User: How does a nanobody grip a mostly helical surface where acidic and basic side chains surround small nonpolar patches? The target is a pectinesterase inhibitor domain-containing protein from rosids.

Target: MATTVLKNATDNLNYIEGLIKQTPDPQQERALADCAELYIPVVKYVLPQAIEALSRGHYGFAKYNIADVGKQADNCEKGFSGSSAKSPLTDRNKLVRNLSDIVVAIINVLVKG

Starting nanobody: QVQLVESGGGSVQAGGSLRLSCAASGSISGIISMGWYRQAPGKQRELVAAIYRLGSTSYADFVKGRFTISRDNAKNTVYLQMNSLKPEDTAVYYCKAFQSNFGSGFSAYDYWGQGTQVTVSS

Predicted starting complex, target first:
């Protein structure tokens, strides 16, 4: 499940970079660039470290990092609220958030069971 | 590989002005934004201002219209005009560039200058 979060976060980052390349709107570009900067450490460091931690039984560290992924998806979405254009990322951010919440819930079950 | 060279720092009395410059060189295609961060002793580095490829700008709340970020695309240089300086603006100011190559293998990078000291005396 954590690898599914990484796949979707990676897909979102690729999609964001494509939109940056194509957009003529300066305000949309700013919001998209800010989102890219939030997703880059998620894809490069946070999720790979959480996946490694899960493989080693370090559930507290993994849970903290995966919860942070959901926060970054939310922060990306919030960056469009000051824009006149609707966010092009709403469903994609929601999916990453929901998947990260599921992984956190699974970890909580593993720790208690 | 992007190199960033800051200049324009120094000492000034409260109420004075300084203009910081940041020249970008090297493999500069794909720079999406450039901007300024600052770090005072004992504090975390914080955003001051950014300018994006298509011309939009972002400012920290503490700027309150005192600073203006601008860009000369011909020189690949970004400027921070700092007016009405206060002692609390004393910090090392760092230039930052965010670059994406938009290619396969996902490679996006933050590049940082070495910083320039700004000191504002009361």
């Amino acid at each position: 499940m954590a690898t599914t979060v990484l796949k979707n976060a990676t897909d979102n980052l690729n999609y964001i970079e494509g939109l940056i390349k194509q957009t003529p709107d300066p305000q949309q570009e700013r919001a998209l660039a800010d989102c890219a900067e939030l997703y880059i450490p998620v894809v490069k460091y946070v999720l790979p470290q959480a996946i490694e931690a899960l493989s080693r039984g370090h559930y507290g560290f993994a849970k903290y990092n995966i919860a942070d992924v959901g926060k970054q998806a939310d922060n990306c979405e919030k960056g469009f609220s000051g824009s006149s254009a609707k966010s092009p990322l709403t469903d994609r951010n929601k999916l990453v958030r929901n998947l990260s919440d599921i992984v956190v819930a699974i970890i909580n079950v593993l720790v208690k069971g | 590989q992007v190199q960033l060279v800051e200049s324009g720092g120094g000492s000034v009395q409260a109420g004075g002005s300084l203009r910081l410059s940041c020249a970008a060189s090297g493999s500069i295609s794909g720079i999406i934004s450039m901007g300024w961060y600052r770090q005072a002793p004992g504090k975390q580095r914080e955003l001051v201002a950014a300018i994006y490829r298509l011309g939009s700008t972002s400012y920290a709340d503490f700027v309150k219209g005192r600073f203006t970020i601008s860009r000369d695309n011909a020189k690949n240089t970004v400027y921070l005009q700092m007016n009405s300086l206060k002692p609390e603006d004393t910090a090392v100011y760092y230039c930052k560039a965010f670059q994406s190559n938009f290619g396969s293998g996902f490679s996006a990078y933050d590049y940082w200058g070495q910083g320039t000291q700004v000191t504002v005396s009361s």

Expert: It has to cover those patches while giving the charges it buries suitable partners. All structures and outcomes here are computed predictions, not measurements. Numbering is sequential along each chain, with no antibody scheme.

User: Is Y52Q, in the binder's CDR2, enhancing, neutral or detrimental?

Expert: Strongly detrimental to predicted affinity. Y52 packs against the target's R30 and A33 and hydrogen-bonds to D34. Glutamine can hydrogen-bond but lacks the broad ring, which may be why no reliable pose emerges.

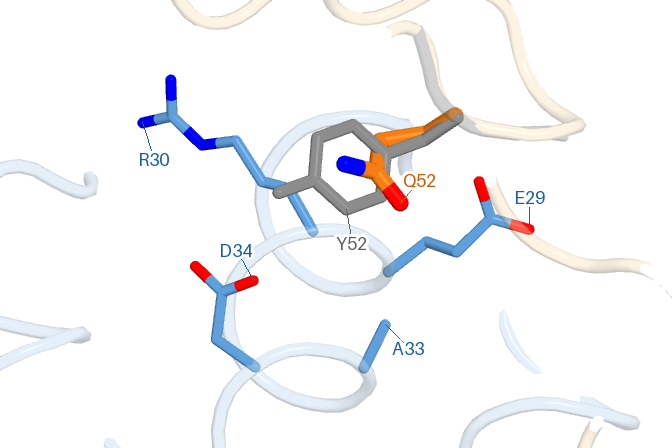
Y52Q overlaid on the earlier pose near R30, A33 and D34, with the old side chain gray, the new one orange and target residues blue. The close-ups each come from a single predicted structure, whose polar contacts are dashed; only those that persist from model to model count as bonds in the text.

User: What is the net effect of R53S?

Expert: A large predicted loss in binding. R53, in CDR2, forms a salt bridge with the target's E29 and hydrogen-bonds to the backbone of I20. Serine presumably lacks the reach and charge for this, and its complex is uncertain.

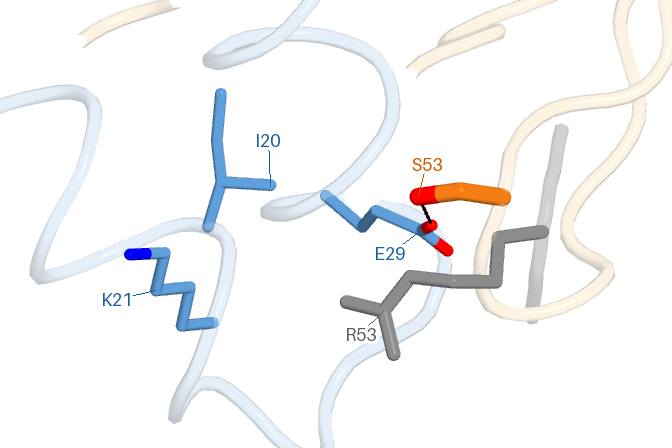
R53S with target residues I20, K21 and E29.

User: Which way would binding move with K96L, at the base of CDR3?

Expert: Sharply downward, the predictions say. K96 forms a salt bridge with the target's E37. Leucine probably leaves that carboxylate short of a partner, and no dependable binding mode appears.

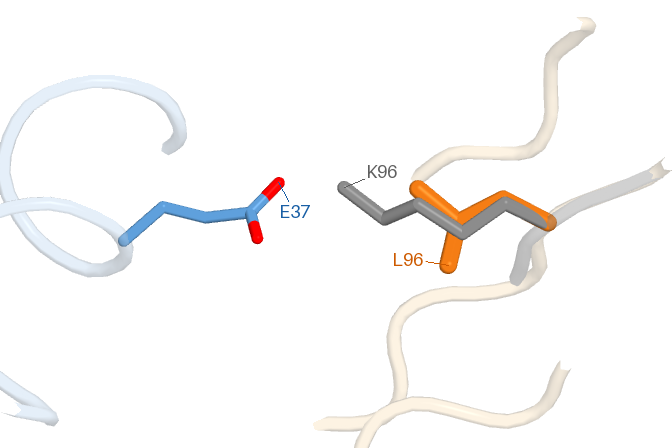
K96L overlaid on the earlier pose beside the target's E37.

User: With L54N, does the binder hold on any differently?

Expert: Yes, it is predicted to lose much of its hold. L54, in CDR2, rests against the target's P24, P26 and E29, and its backbone hydrogen-bonds to E29. Polar asparagine likely suits the proline rings poorly, though its own placement is unresolved.

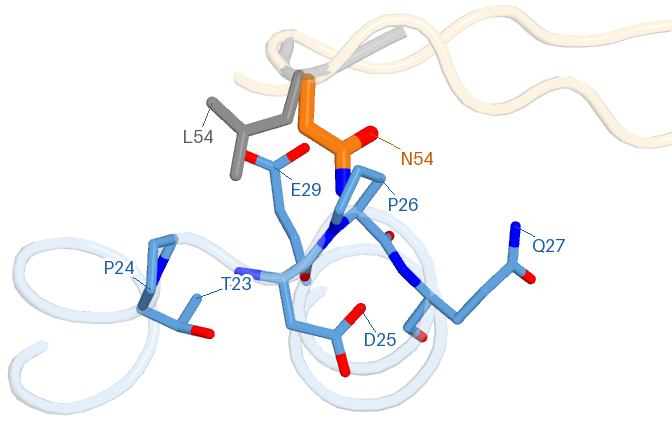
L54N overlaid on the earlier pose near the target's P24, P26 and E29.

User: What's the verdict on F102V, in CDR3?

Expert: Neutral, with predicted binding about unchanged. F102 lies against the target's E17, I20 and K21, while valine reaches only K21. The ring's extra contacts seem dispensable, but without a gain the starting design stays.

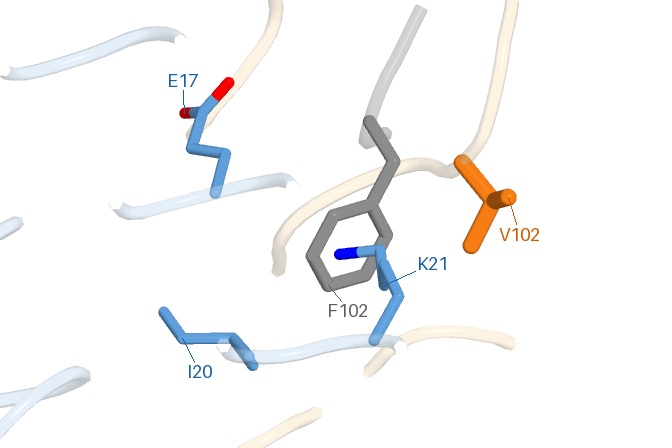
F102V with target residues E17, I20 and K21.

User: Does the F98Y variant bind more or less avidly?

Expert: Far more avidly, by prediction. F98, in CDR3, packs against the target's A33, A36, E37 and I40. Tyrosine keeps these contacts, also touches I20, and hydrogen-bonds to E17. Elsewhere, the binder's S33 gains a hydrogen bond to E37, while R53 loses its packing against E29 and A108 its backbone bond to K44. The added hydroxyl plausibly helps by anchoring a ring that already fits. This becomes the best design so far.

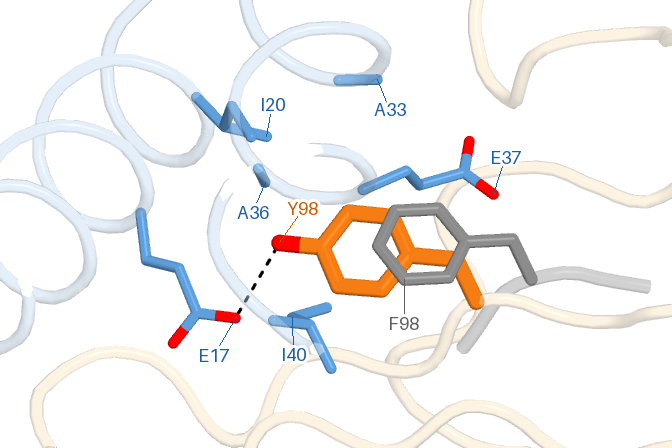
F98Y with target residues E17, I20, A33, A36, E37 and I40.

User: How would you classify Y98W on that design?

Expert: Highly detrimental in the predictions, with no trustworthy pose. Tryptophan is bulkier and lacks the hydroxyl that reaches the target's E17. Since phenylalanine also lacks it yet docks, the larger ring's fit is the likelier problem.

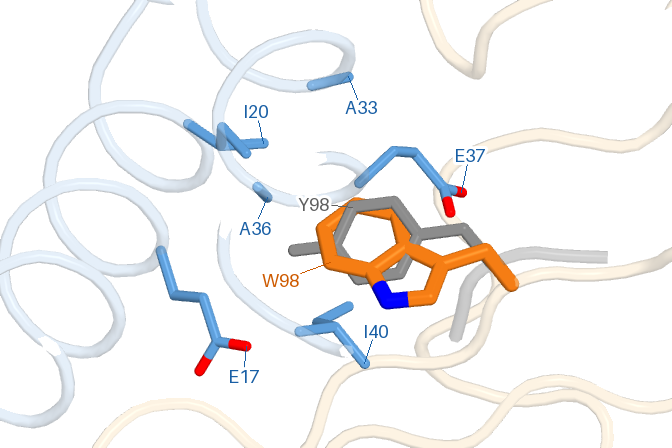
Y98W with target residues E17, I20, A36 and I40.

User: What does Y52D do to binding overall?

Expert: It brings a large predicted loss and no convincing pose. Y52 now packs against the target's D34 as well as R30 and A33. Aspartate might pair with R30, but it gives up the ring and would put negative charge near D34.

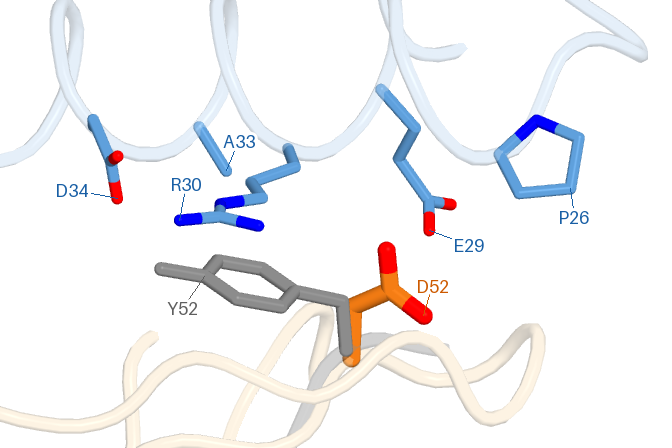
Y52D overlaid on the earlier pose near the target's R30, A33 and D34.

User: Suppose the best design so far acquires L54R. Where does binding go?

Expert: Steeply down, most likely. Arginine gains a salt bridge to the target's E29 and a hydrogen bond to the T23 backbone, and the binder's A108 regains its bond to K44. However, the packing against P24 and P26 disappears, R53 loses its backbone bond to E29, and S56 loses contact with R30. As with asparagine, polar groups seem a poor trade for covering the prolines.

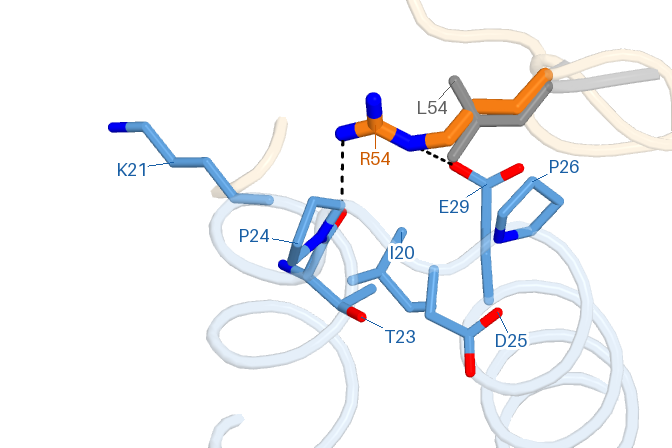
L54R with target residues T23, P24, P26 and E29.

User: Does swapping in D110E, in CDR3, change the binder's hold?

Expert: Yes, it is predicted to hold on better. Both side chains pack against the target's I40, and glutamate also sits near the like-charged E37, which would ordinarily be unfavorable. The contacts do not explain the gain. The best design so far now carries F98Y/D110E.

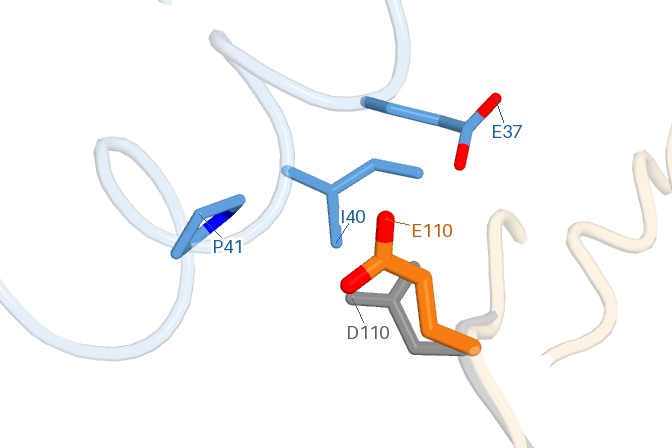
D110E with target residues E37, I40 and P41.

User: And the verdict on Y52Q in this new background?

Expert: Very unfavorable, with much weaker predicted binding. Tyrosine's packing against the target's R30, A33 and D34 and its hydrogen bond to D34 again give way to an uncertain complex. The CDR3 substitutions apparently cannot compensate.

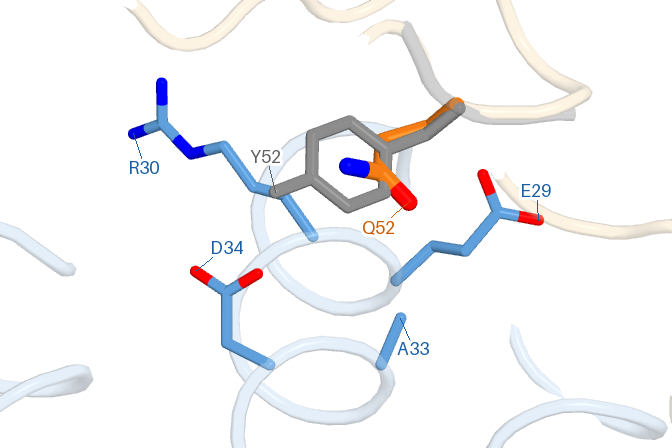
Y52Q overlaid on the preceding best design's pose near the target's R30, A33 and D34.

User: Does I32L, in CDR1, bind more or less avidly?

Expert: Much less avidly, as modelled. I32 packs against the target's I20, whereas the leucine variant has no credible pose. The two side chains are equal in size and similarly nonpolar, so the position of the branch probably matters.

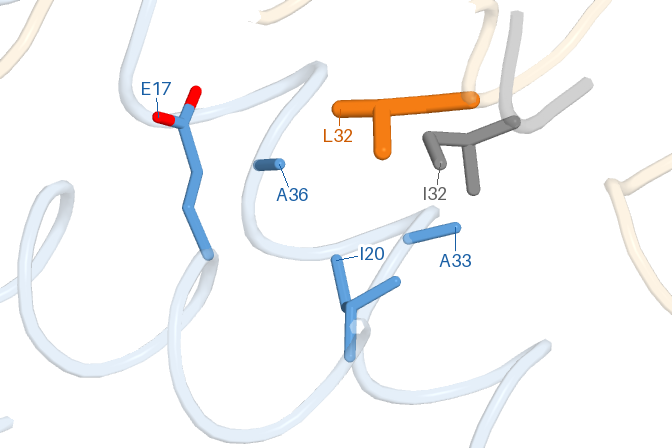
I32L with target residues E17, I20, A33 and A36.

User: Is the neighboring substitution S33I enhancing, neutral or detrimental?

Expert: Severely detrimental to expected affinity. The binder's S33 hydrogen-bonds to the target's E37. Isoleucine's side chain cannot do that and may crowd the carboxylate, although the variant's pose is too doubtful to tell.

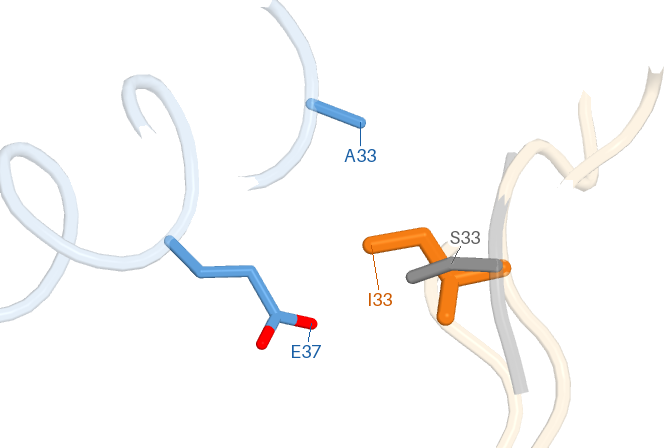
S33I with the target's A33 and E37.

User: What is the net effect of I32M?

Expert: A large loss in computed binding. Methionine keeps the contact with the target's I20 and adds one with E29, so the contacts alone do not account for it. Together with leucine, it suggests a preference for isoleucine's compact, beta-branched shape.

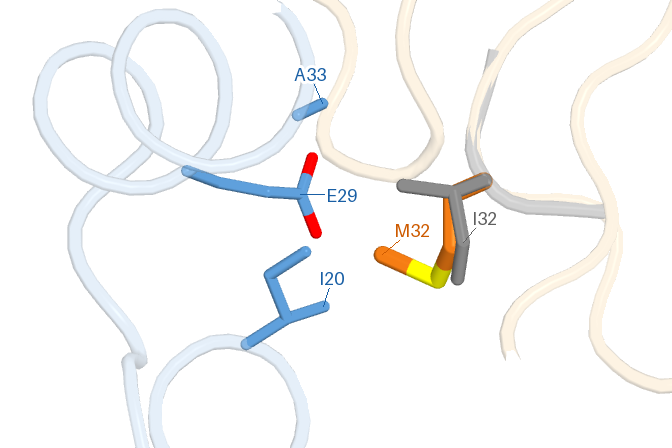
I32M with target residues I20, E29 and A33.

User: Which direction would Y52W take binding?

Expert: Far downward, in the predictions, and the pose is unreliable. Tryptophan offers a ring for the target's R30 and A33, but it is wider and lacks the hydroxyl to pair with D34. Taken with glutamine and aspartate, this implies that tyrosine's shape and polar tip work together.

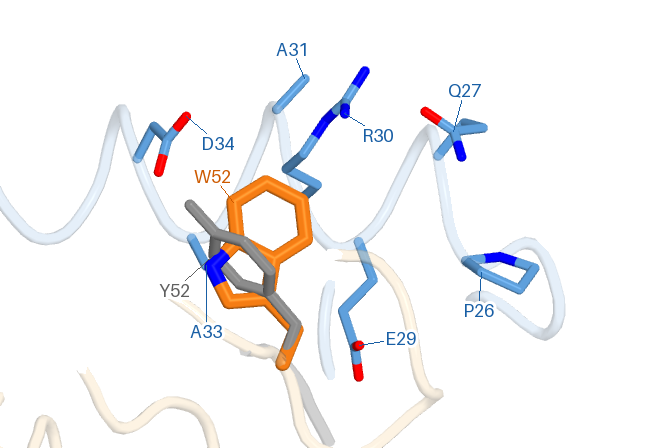
Y52W overlaid on the earlier pose near the target's R30, A33 and D34.

User: Does the binder hold on differently with Y98S?

Expert: Yes, its predicted hold is far weaker, with no well-defined complex. Serine keeps a hydroxyl but is probably too short to reach the target's E17 or cover I20, A33, A36 and I40.

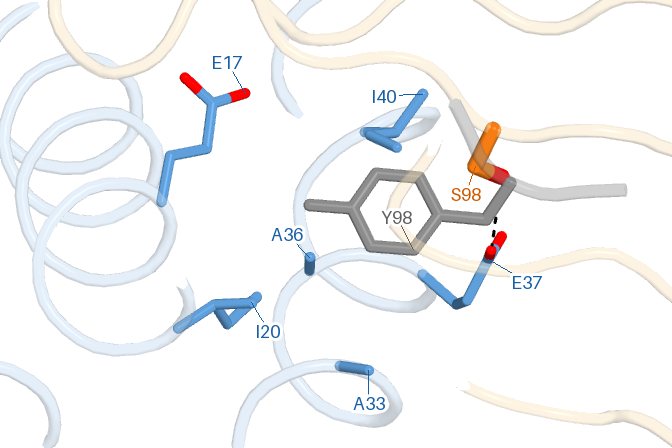
Y98S with target residues E17, I20, A33, A36 and I40.

User: Which design is best overall?

Expert: The F98Y/D110E design, which has a confidently modelled interface and is predicted to bind far better than the start.

Its sequence: QVQLVESGGGSVQAGGSLRLSCAASGSISGIISMGWYRQAPGKQRELVAAIYRLGSTSYADFVKGRFTISRDNAKNTVYLQMNSLKPEDTAVYYCKAYQSNFGSGFSAYEYWGQGTQVTVSS

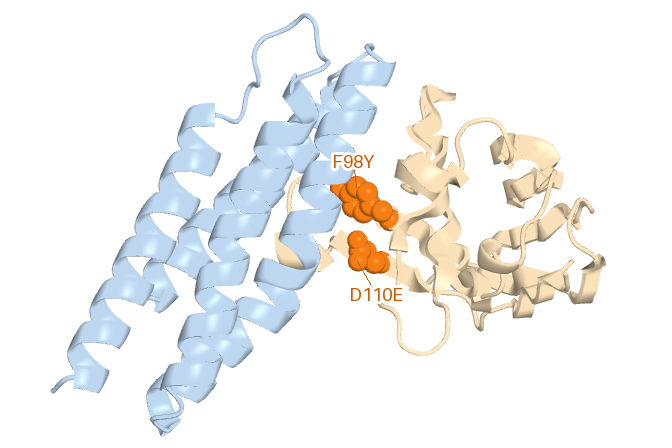
The final complex, with the target pale blue, the binder pale orange and the side chains changed by F98Y/D110E as orange spheres.

User: So what does this target want from a binder?

Expert: The predictions favor two tyrosines that combine packing with a hydrogen bond to an acid. The binder's Y98 covers the target's I20, A33, A36 and I40 and reaches E17, while Y52 lies against R30 and A33 and reaches D34.

Around them, the target's E29 is paired with the binder's R53, and E37 with K96 and the small hydroxyl of S33. Nonpolar side chains suit the rest: isoleucine at binder position 32 against the target's I20, and leucine at 54 against P24 and P26. Glutamate is preferred to aspartate at 110 for unclear reasons, and 102 tolerates valine.

The predictions argue against enlarging or shrinking either tyrosine, removing the partners of the target's acids, reshaping I32, or putting polar side chains against the prolines, even when that adds a salt bridge.